An exposed β-strand poses a double problem for a binder: its backbone offers hydrogen bonds in a fixed geometry, while the surrounding side chains limit what can lie alongside. On this target, a putative endonuclease from Betaproteobacteria, those surroundings were largely hydrophobic, with scattered charges. All structures and binding outcomes here were computed, not measured.

Target sequence: MAHSDDTPWFLYMIECDNGSIYTGIAVDVASRFQAHMSGKGAKYTRAHKPRELLLAVRYPNRSIASKAEYEFKKLPAKQKRMWIAKGIELAEVQHI

Starting nanobody: QVQLAETGGGLVQPGGARTLSCAASESVFRLLSIGWYRQAPGKPRELVAEIRRSGSLKYGDSLKGRFTISRDNAANTVNLQMNNLAPEDTALYYCNALARENGIRILYWGQGTQVTVSS

Co-folded model of the target and the binder:
């Protein structure tokens, strides 16, 4: 059986039509984004339609991706956008 | 999917030089960007150098021209030449790449290679 600990997981950020940033983790970001676009992703993205998948970040496994998601979600909206705009630098987020 | 593998770390005497290499599983000339970050214990990760697909270069502010980044087409690597190394350069050095895959911008990190500068 395949171990989930050996499977890469991605932290992804979607801009919604109300200007908000929806975040999540997934093994297959393209499929997950399509689910959000078709109204099958989450309650929030059904209420606030996805506009654009801004960025994904690859992590070695689900545990590390989950920690990154937790830390990202704690950021104020302004800091989330700064983080996404500076995606390569990551100076303001210490968990990778 | 991009895979990154760093090599070239190790112990170096002050004033010494070292070249780090990052092998990529995709062409380093087709990535949106590829480069190096470093993280010393207790400090935030910081940019060392990056090359954008256009060939445009960017270096971290604290390096004072001692480091040079380049792409090697034959080896398909991005290389960091580090000169006049000091104890302050001791850090875990990470290769980093931004790729576009099926319209999605995906950020990748290597596992890192340790450079230790000690007398």
């Amino acid at each position: 059986m395949a171990h989930s600990d050996d499977t890469p997981w991605f932290l992804y950020m979607i801009e919604c039509d109300n200007g908000s940033i929806y975040t999540g983790i997934a093994v297959d970001v393209a499929s997950r984004f399509q689910a959000h676009m078709s109204g099958k992703g989450a309650k929030y993205t059904r209420a606030h339609k996805p506009r654009e998948l801004l960025l994904a970040v690859r992590y070695p496994n689900r545990s590390i991706a989950s920690k990154a998601e937790y830390e990202f979600k704690k950021l104020p909206a302004k800091q989330k956008r700064m983080w996404i705009a500076k995606g390569i630098e990551l100076a303001e987020v210490q968990h990778i | 999917q991009v895979q990154l593998a760093e090599t070239g770390g190790g112990l170096v005497q002050p004033g010494g030089a070292r070249t780090l290499s990052c092998a990529a599983s995709e062409s380093v000339f087709r990535l949106l960007s590829i480069g190096w970050y470093r993280q010393a214990p207790g400090k935030p990760r910081e940019l060392v150098a990056e090359i954008r697909r256009s060939g445009s270069l960017k270096y971290g502010d604290s390096l004072k021209g001692r480091f040079t980044i380049s792409r090697d087409n034959a080896a398909n690597t991005v290389n960091l030449q580090m000169n006049n190394l000091a104890p302050e350069d001791t850090a875990l050095y990470y290769c980093n790449a931004l790729a576009r895959e099926n319209g999605i911008r995906i950020l990748y990190w290597g596992q890192g290679t340790q450079v230790t500068v000690s007398s």

Numbering runs sequentially along each chain, without an antibody scheme. Mutations are always in the nanobody, and target residues are identified as such. Initially, CDR3 paired with the target's strand through backbone hydrogen bonds, from R105 to target A56 and from L107 to target A56 and R58.

## Candidate 1: E50M/L98T/R105M

E50 in CDR2 had no lasting contact. In CDR3, L98 grazed target L55 and I88, and R105 also hydrogen-bonded to target L54's backbone. The candidate was predicted to bind far worse, with no reliable pose. Methionine cannot donate side-chain hydrogen bonds, though no single mutation could be blamed.

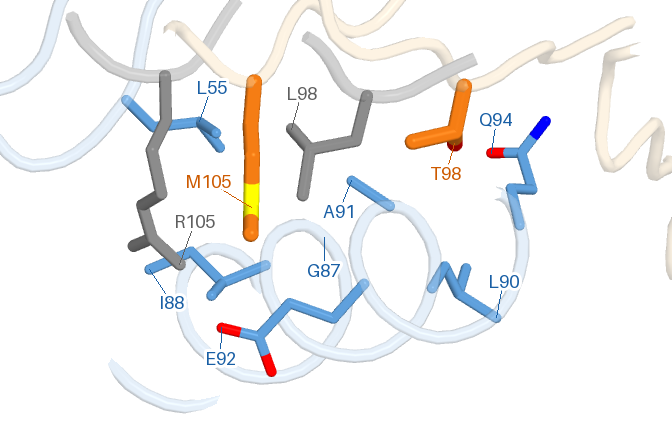
R105M and L98T near target L55, I88 and L90, with old side chains gray, new ones orange and target residues blue. In every panel, a dashed line is a polar contact in that particular model; only those that persist from model to model count as bonds in the text.

## Candidate 2: L98P/R105F

The same two CDR3 residues, one grazing the target and one bonded to its strand, became proline and phenylalanine. Predicted binding was much worse, and the placement uncertain. Proline restricts the backbone and may have distorted the loop.

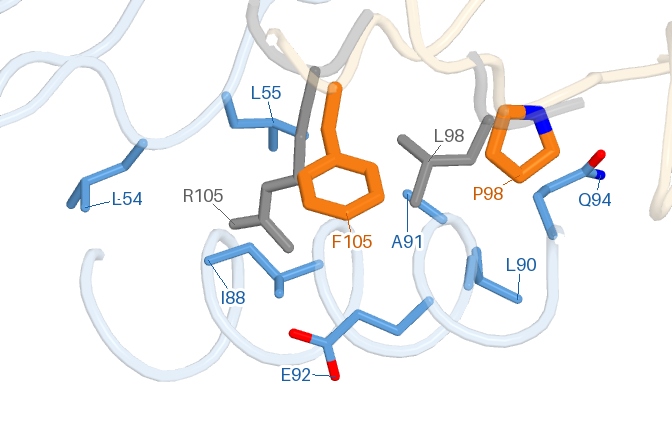
R105F and L98P near target L54, L55 and I88.

## Candidate 3: E50Q/L98R

Noncontacting E50 lost its charge, while L98, beside target L55 and I88, gained one. This pair was predicted to bind far worse, without a dependable pose. Arginine may have been a poor match for those nonpolar neighbors.

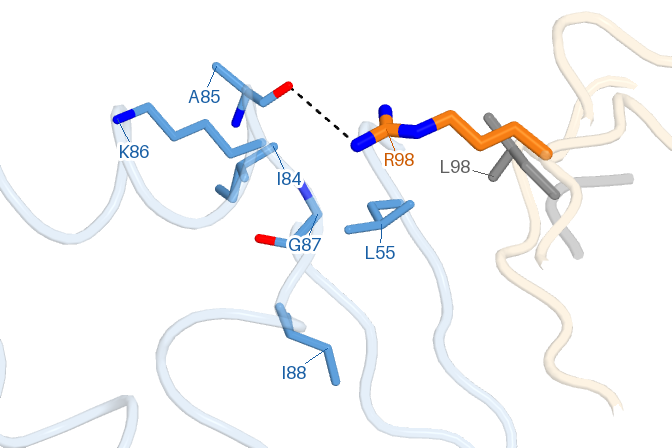
L98R near target L55 and I88.

## Candidate 4: L98Y/I106L

L98's light contact went to a tyrosine, and I106, resting on target F10 from CDR3, became leucine. The prediction was for much worse binding, with no settled pose. Extra bulk or altered branching could have upset the fit.

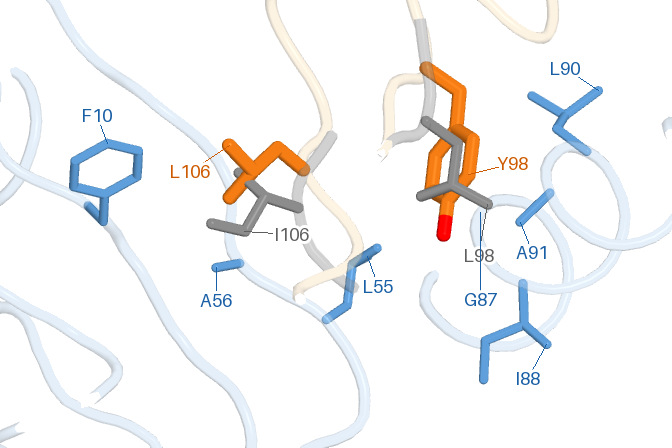
L98Y and I106L near target F10, L55 and I88.

## Candidate 5: E50T/K58T/I106L

E50 had no persistent partner, K58 in CDR2 formed a salt bridge with target E89, and I106 touched target F10. Predicted binding was again far worse and the pose unresolved. Threonine cannot keep that salt bridge, one possible cause among several.

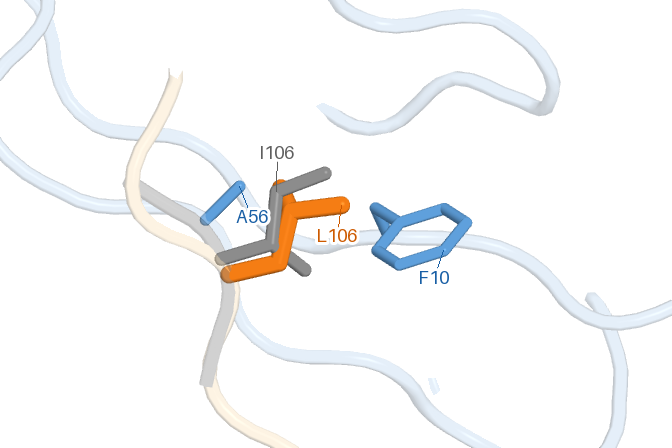
I106L near target F10 and A56.

## Candidate 6: L107M

Besides pairing with the strand, L107 lay against target V57 and L90. Methionine was predicted to bind better, making this the best design so far. The pose shifted, and M107 kept the backbone bonds and target V57 but left target L90. A flexible, unbranched, nonpolar chain probably settled more easily here.

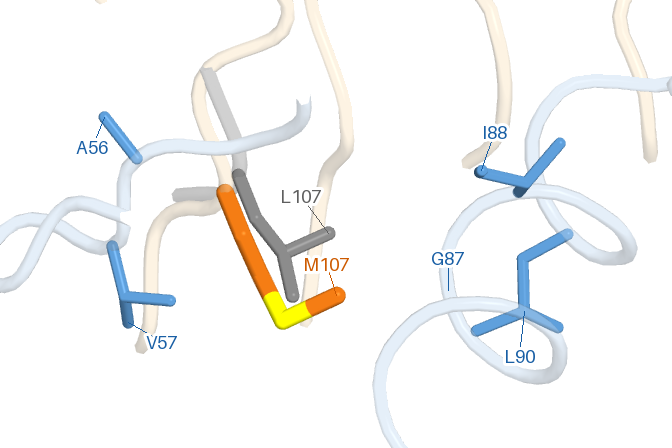
L107M near target V57, I88 and L90.

## Candidate 7: M107V

M107, touching target V57, gave way to a short, branched residue. Valine was predicted to bind worse. It kept the backbone bonds and touched target L55 and V57, while I106 gained target A56. These contacts did not explain the decline.

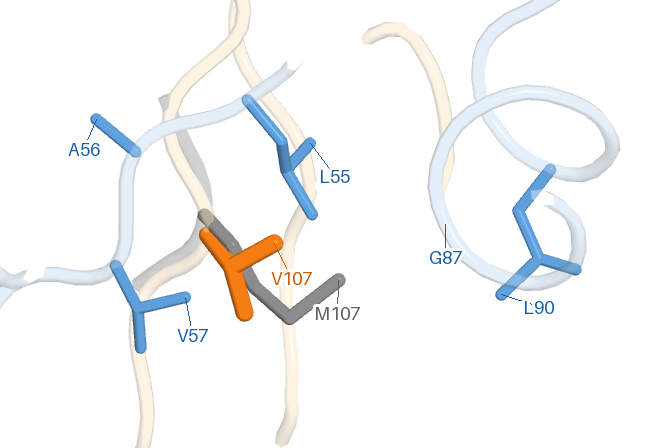
M107V near target L55, A56 and V57.

## Candidate 8: N96S

N96, at the base of CDR3, only brushed target L90. With serine, predicted binding was worse. S96 had no lasting contact, the pose moved, and framework Y37 met target I88. Position 96 may have influenced how the nanobody sat.

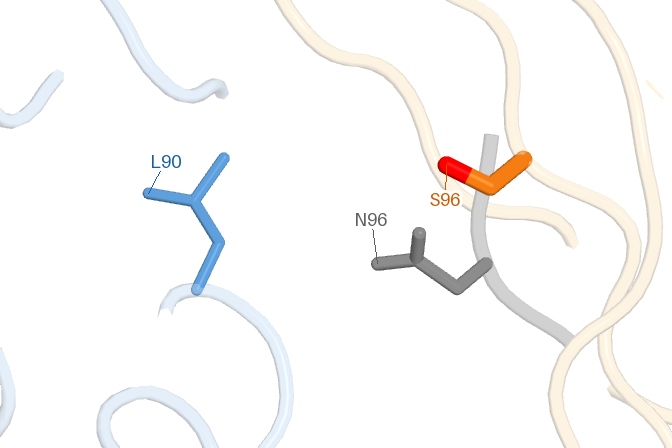
N96S near target L90.

## Candidate 9: S54N/R105V/M107D

S54 in CDR2 bonded through its backbone to target E92. R105 and M107 held the strand, with R105 now also salt-bridged to target E52. The trio was predicted to bind far worse and had no credible pose. Losing that bridge or putting a charge beside target V57 could have been costly.

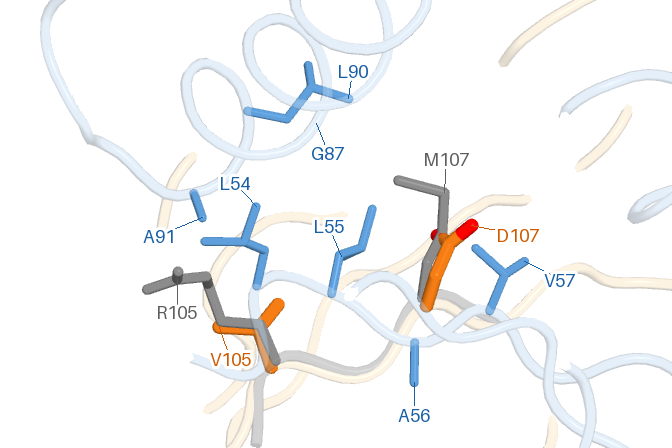
R105V and M107D, laid onto the earlier pose, near target L54, A56 and V57.

## Candidate 10: R52I/R105G/M107F

R52 in CDR2 skimmed target E89, L90 and E92, while R105 and M107 paired with the strand. Much worse binding was predicted, with no clear placement. Glycine may have loosened the pairing, or a rigid ring crowded it.

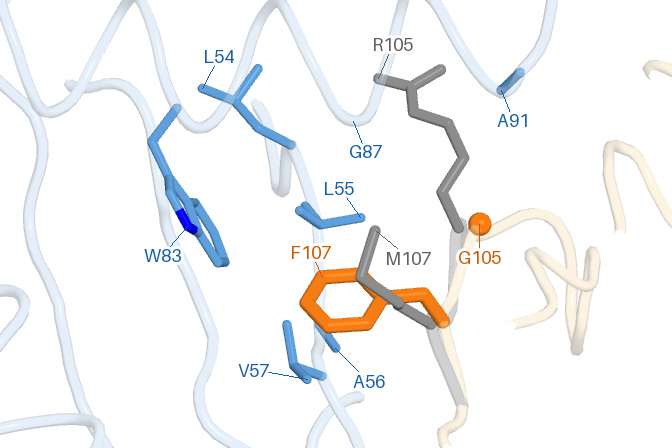
M107F and R105G, laid onto the earlier pose, near target L55, V57 and W83.

## Candidate 11: E50M/R53Y/Y108I

E50 now grazed target L90, R53 in CDR2 made a backbone hydrogen bond to target E92, and Y108 in CDR3 leaned on target R58. The combination was predicted to bind better and became the best design so far.

M50 packed against target L90, Y53 had no lasting contact, and I108 stayed on target R58. Elsewhere, V2's backbone bonded to target R58, R52 bonded to target L90's backbone, and K58 touched that leucine. Replacing a charge beside it plausibly helped, but no mutation was isolated, and E50M had also appeared in candidate 1.

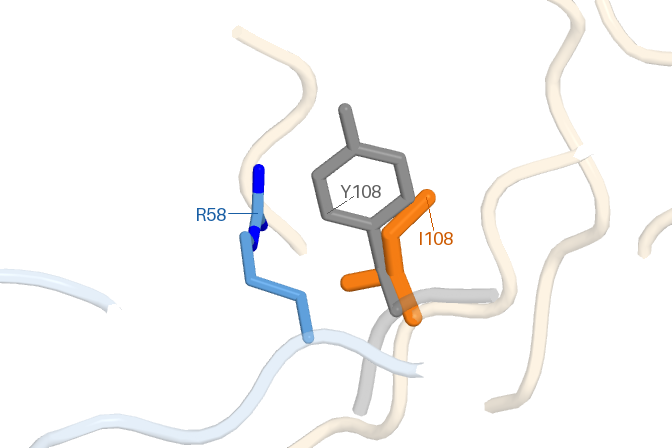
Y108I beside target R58.

## Candidate 12: R52V/I104Y/I106D

R52 held target L90, I104 in CDR3 nestled against target V29, A30 and L53, and I106 covered target F10. Predicted binding was far worse, leaving no trustworthy pose. A larger ring and a charge may both have suited those nonpolar surfaces poorly.

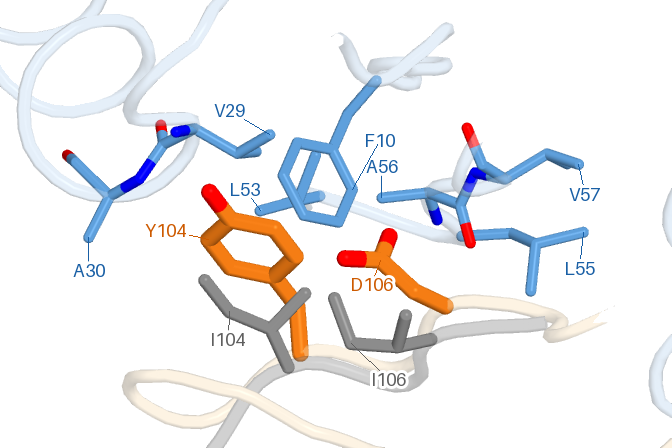
I104Y and I106D, laid onto the earlier pose, near target F10, V29 and L53.

## Candidate 13: I106T

I106, on target F10, became smaller and more polar. The candidate was predicted to bind about equally well and was not kept. T106 retained the contact, perhaps because threonine branches like isoleucine. R52, S54 and S56 gained contacts with target E92, while R105 lost a salt bridge to it.

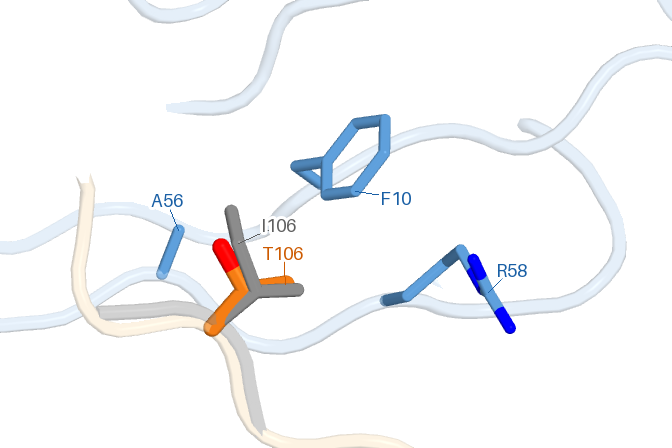
I106T near target F10, A56 and R58.

## Candidate 14: S33E/R52L/I104E

S33 in CDR1 brushed target L90, R52 bonded to that residue's backbone, and I104 covered the patch around target V29. This set was predicted to bind much worse, with its pose undetermined. Two new carboxylates near hydrophobic groups were a plausible cause.

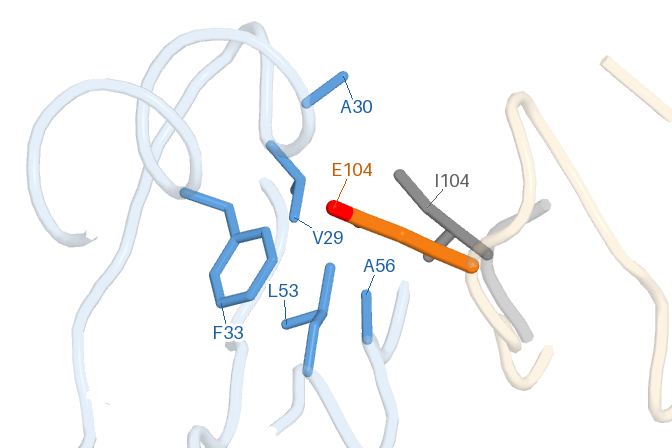
I104E, laid onto the earlier pose, near target V29, A30 and L53.

## Candidate 15: M107Y

M107 by now lay against both target L55 and V57. Tyrosine was predicted to bind far worse. It kept those contacts and the strand pairing, and even hydrogen-bonded to target G87's backbone, but R105 lost its salt bridges to target E52 and E92. Accommodating the stiff ring may have disturbed the loop.

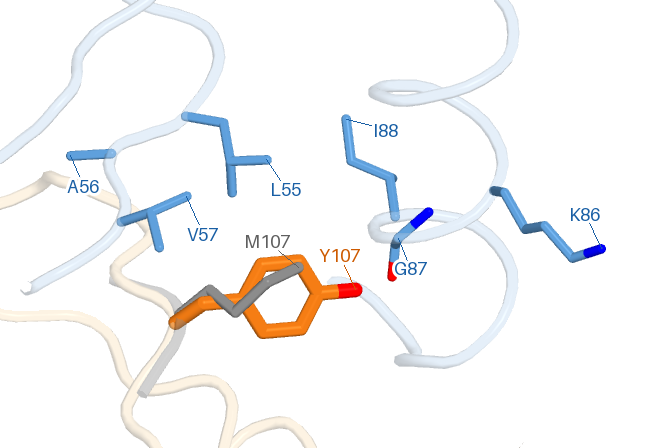
M107Y near target L55, V57 and G87.

## Candidate 16: N96R/I106T

N96 had no persistent contact at this stage, and I106 rested on target F10. Better binding was predicted, and this became the best design so far.

R96 grazed target G87 and L90, T106 stayed on target F10, and E101 gained a salt bridge with target R58. R52's bond to target L90 and R105's bridge to target E92 disappeared. Since I106T alone had been neutral, N96R probably made the difference, perhaps by repositioning CDR3.

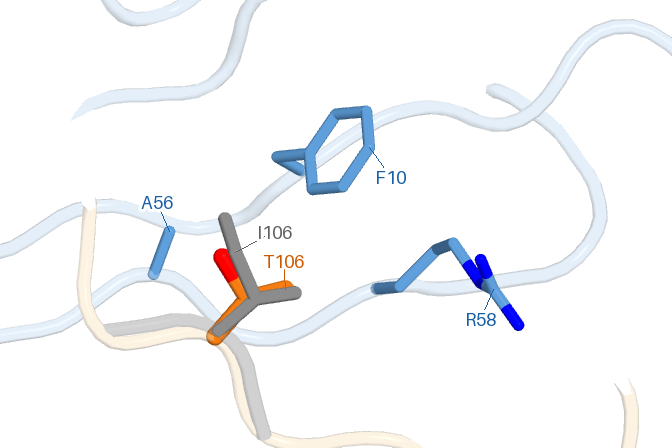
I106T beside target F10, with A56 and R58 nearby.

## Candidate 17: R30S/L98A/M107L

R30 in CDR1 had no regular partner, L98 packed against target I88, and M107 reached target L55, V57, W83 and G87. The prediction was far worse binding. The pose shifted, neither S30 nor A98 held a contact, and L107 kept the strand pairing but missed target W83. Reduced hydrophobic packing was a likely contributor.

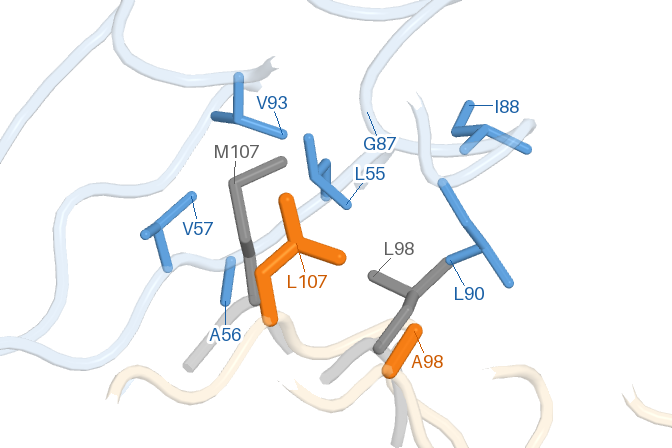
M107L and L98A near target L55, V57 and I88.

## Candidate 18: E101Y/R105M/M107E

E101 in CDR3 bridged to target R58, R105 held the strand and touched target I88, and M107 reached toward target W83. Predicted binding was far worse, without a convincing pose. Removing a salt bridge and introducing a charge among nonpolar residues may both have hurt.

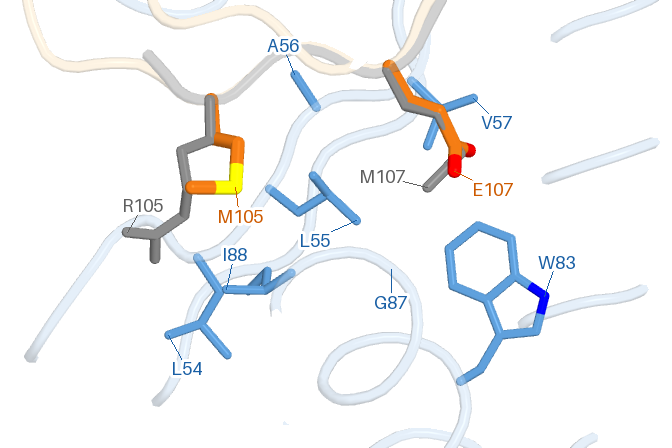
M107E and R105M, laid onto the earlier pose, near target L55, V57 and W83.

## What this target wants

Candidate 16 was the best overall, carrying E50M/R53Y/N96R/I106T/L107M/Y108I. It was predicted to bind far better than the starting nanobody, with a confidently modelled interface.

Final nanobody: QVQLAETGGGLVQPGGARTLSCAASESVFRLLSIGWYRQAPGKPRELVAMIRYSGSLKYGDSLKGRFTISRDNAANTVNLQMNNLAPEDTALYYCRALARENGIRTMIWGQGTQVTVSS

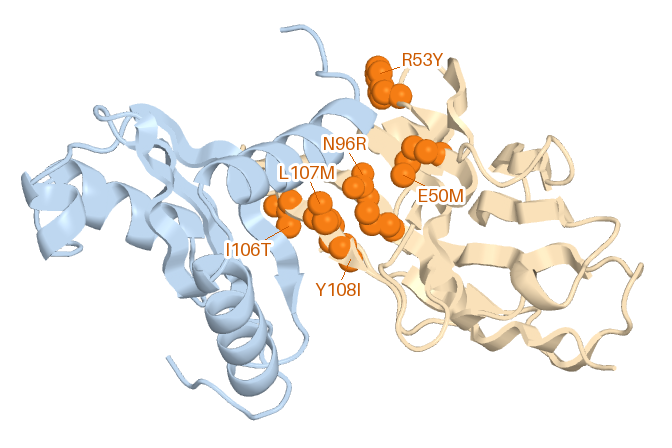
The final complex, with the target pale blue, the nanobody pale orange and side chains that differ from the start as orange spheres.

The predictions favored a CDR3 paired with the target's strand through positions 105 and 107. The clearest preference was at 107, for flexible, nonpolar methionine against target L55, V57, W83 and G87. Leucine, valine and tyrosine each did less well.

Around it, the favored design kept aliphatic side chains at 98 and 104, against target I88 and the V29/A30/L53 patch, and arginine at 105, bonded to target L54's backbone. Position 106 accepted β-branched isoleucine or threonine on target F10. At the edges, Q1, V2, E101 and I108 surrounded target R58, S54 bonded to target E92, and arginine at 96 seemed to help indirectly.

The predictions argued against rings at 107, new charges on the hydrophobic patches, and replacing L98, I104 or R105. Only tyrosine at 107 was tested alone among these, so the other warnings remained tentative.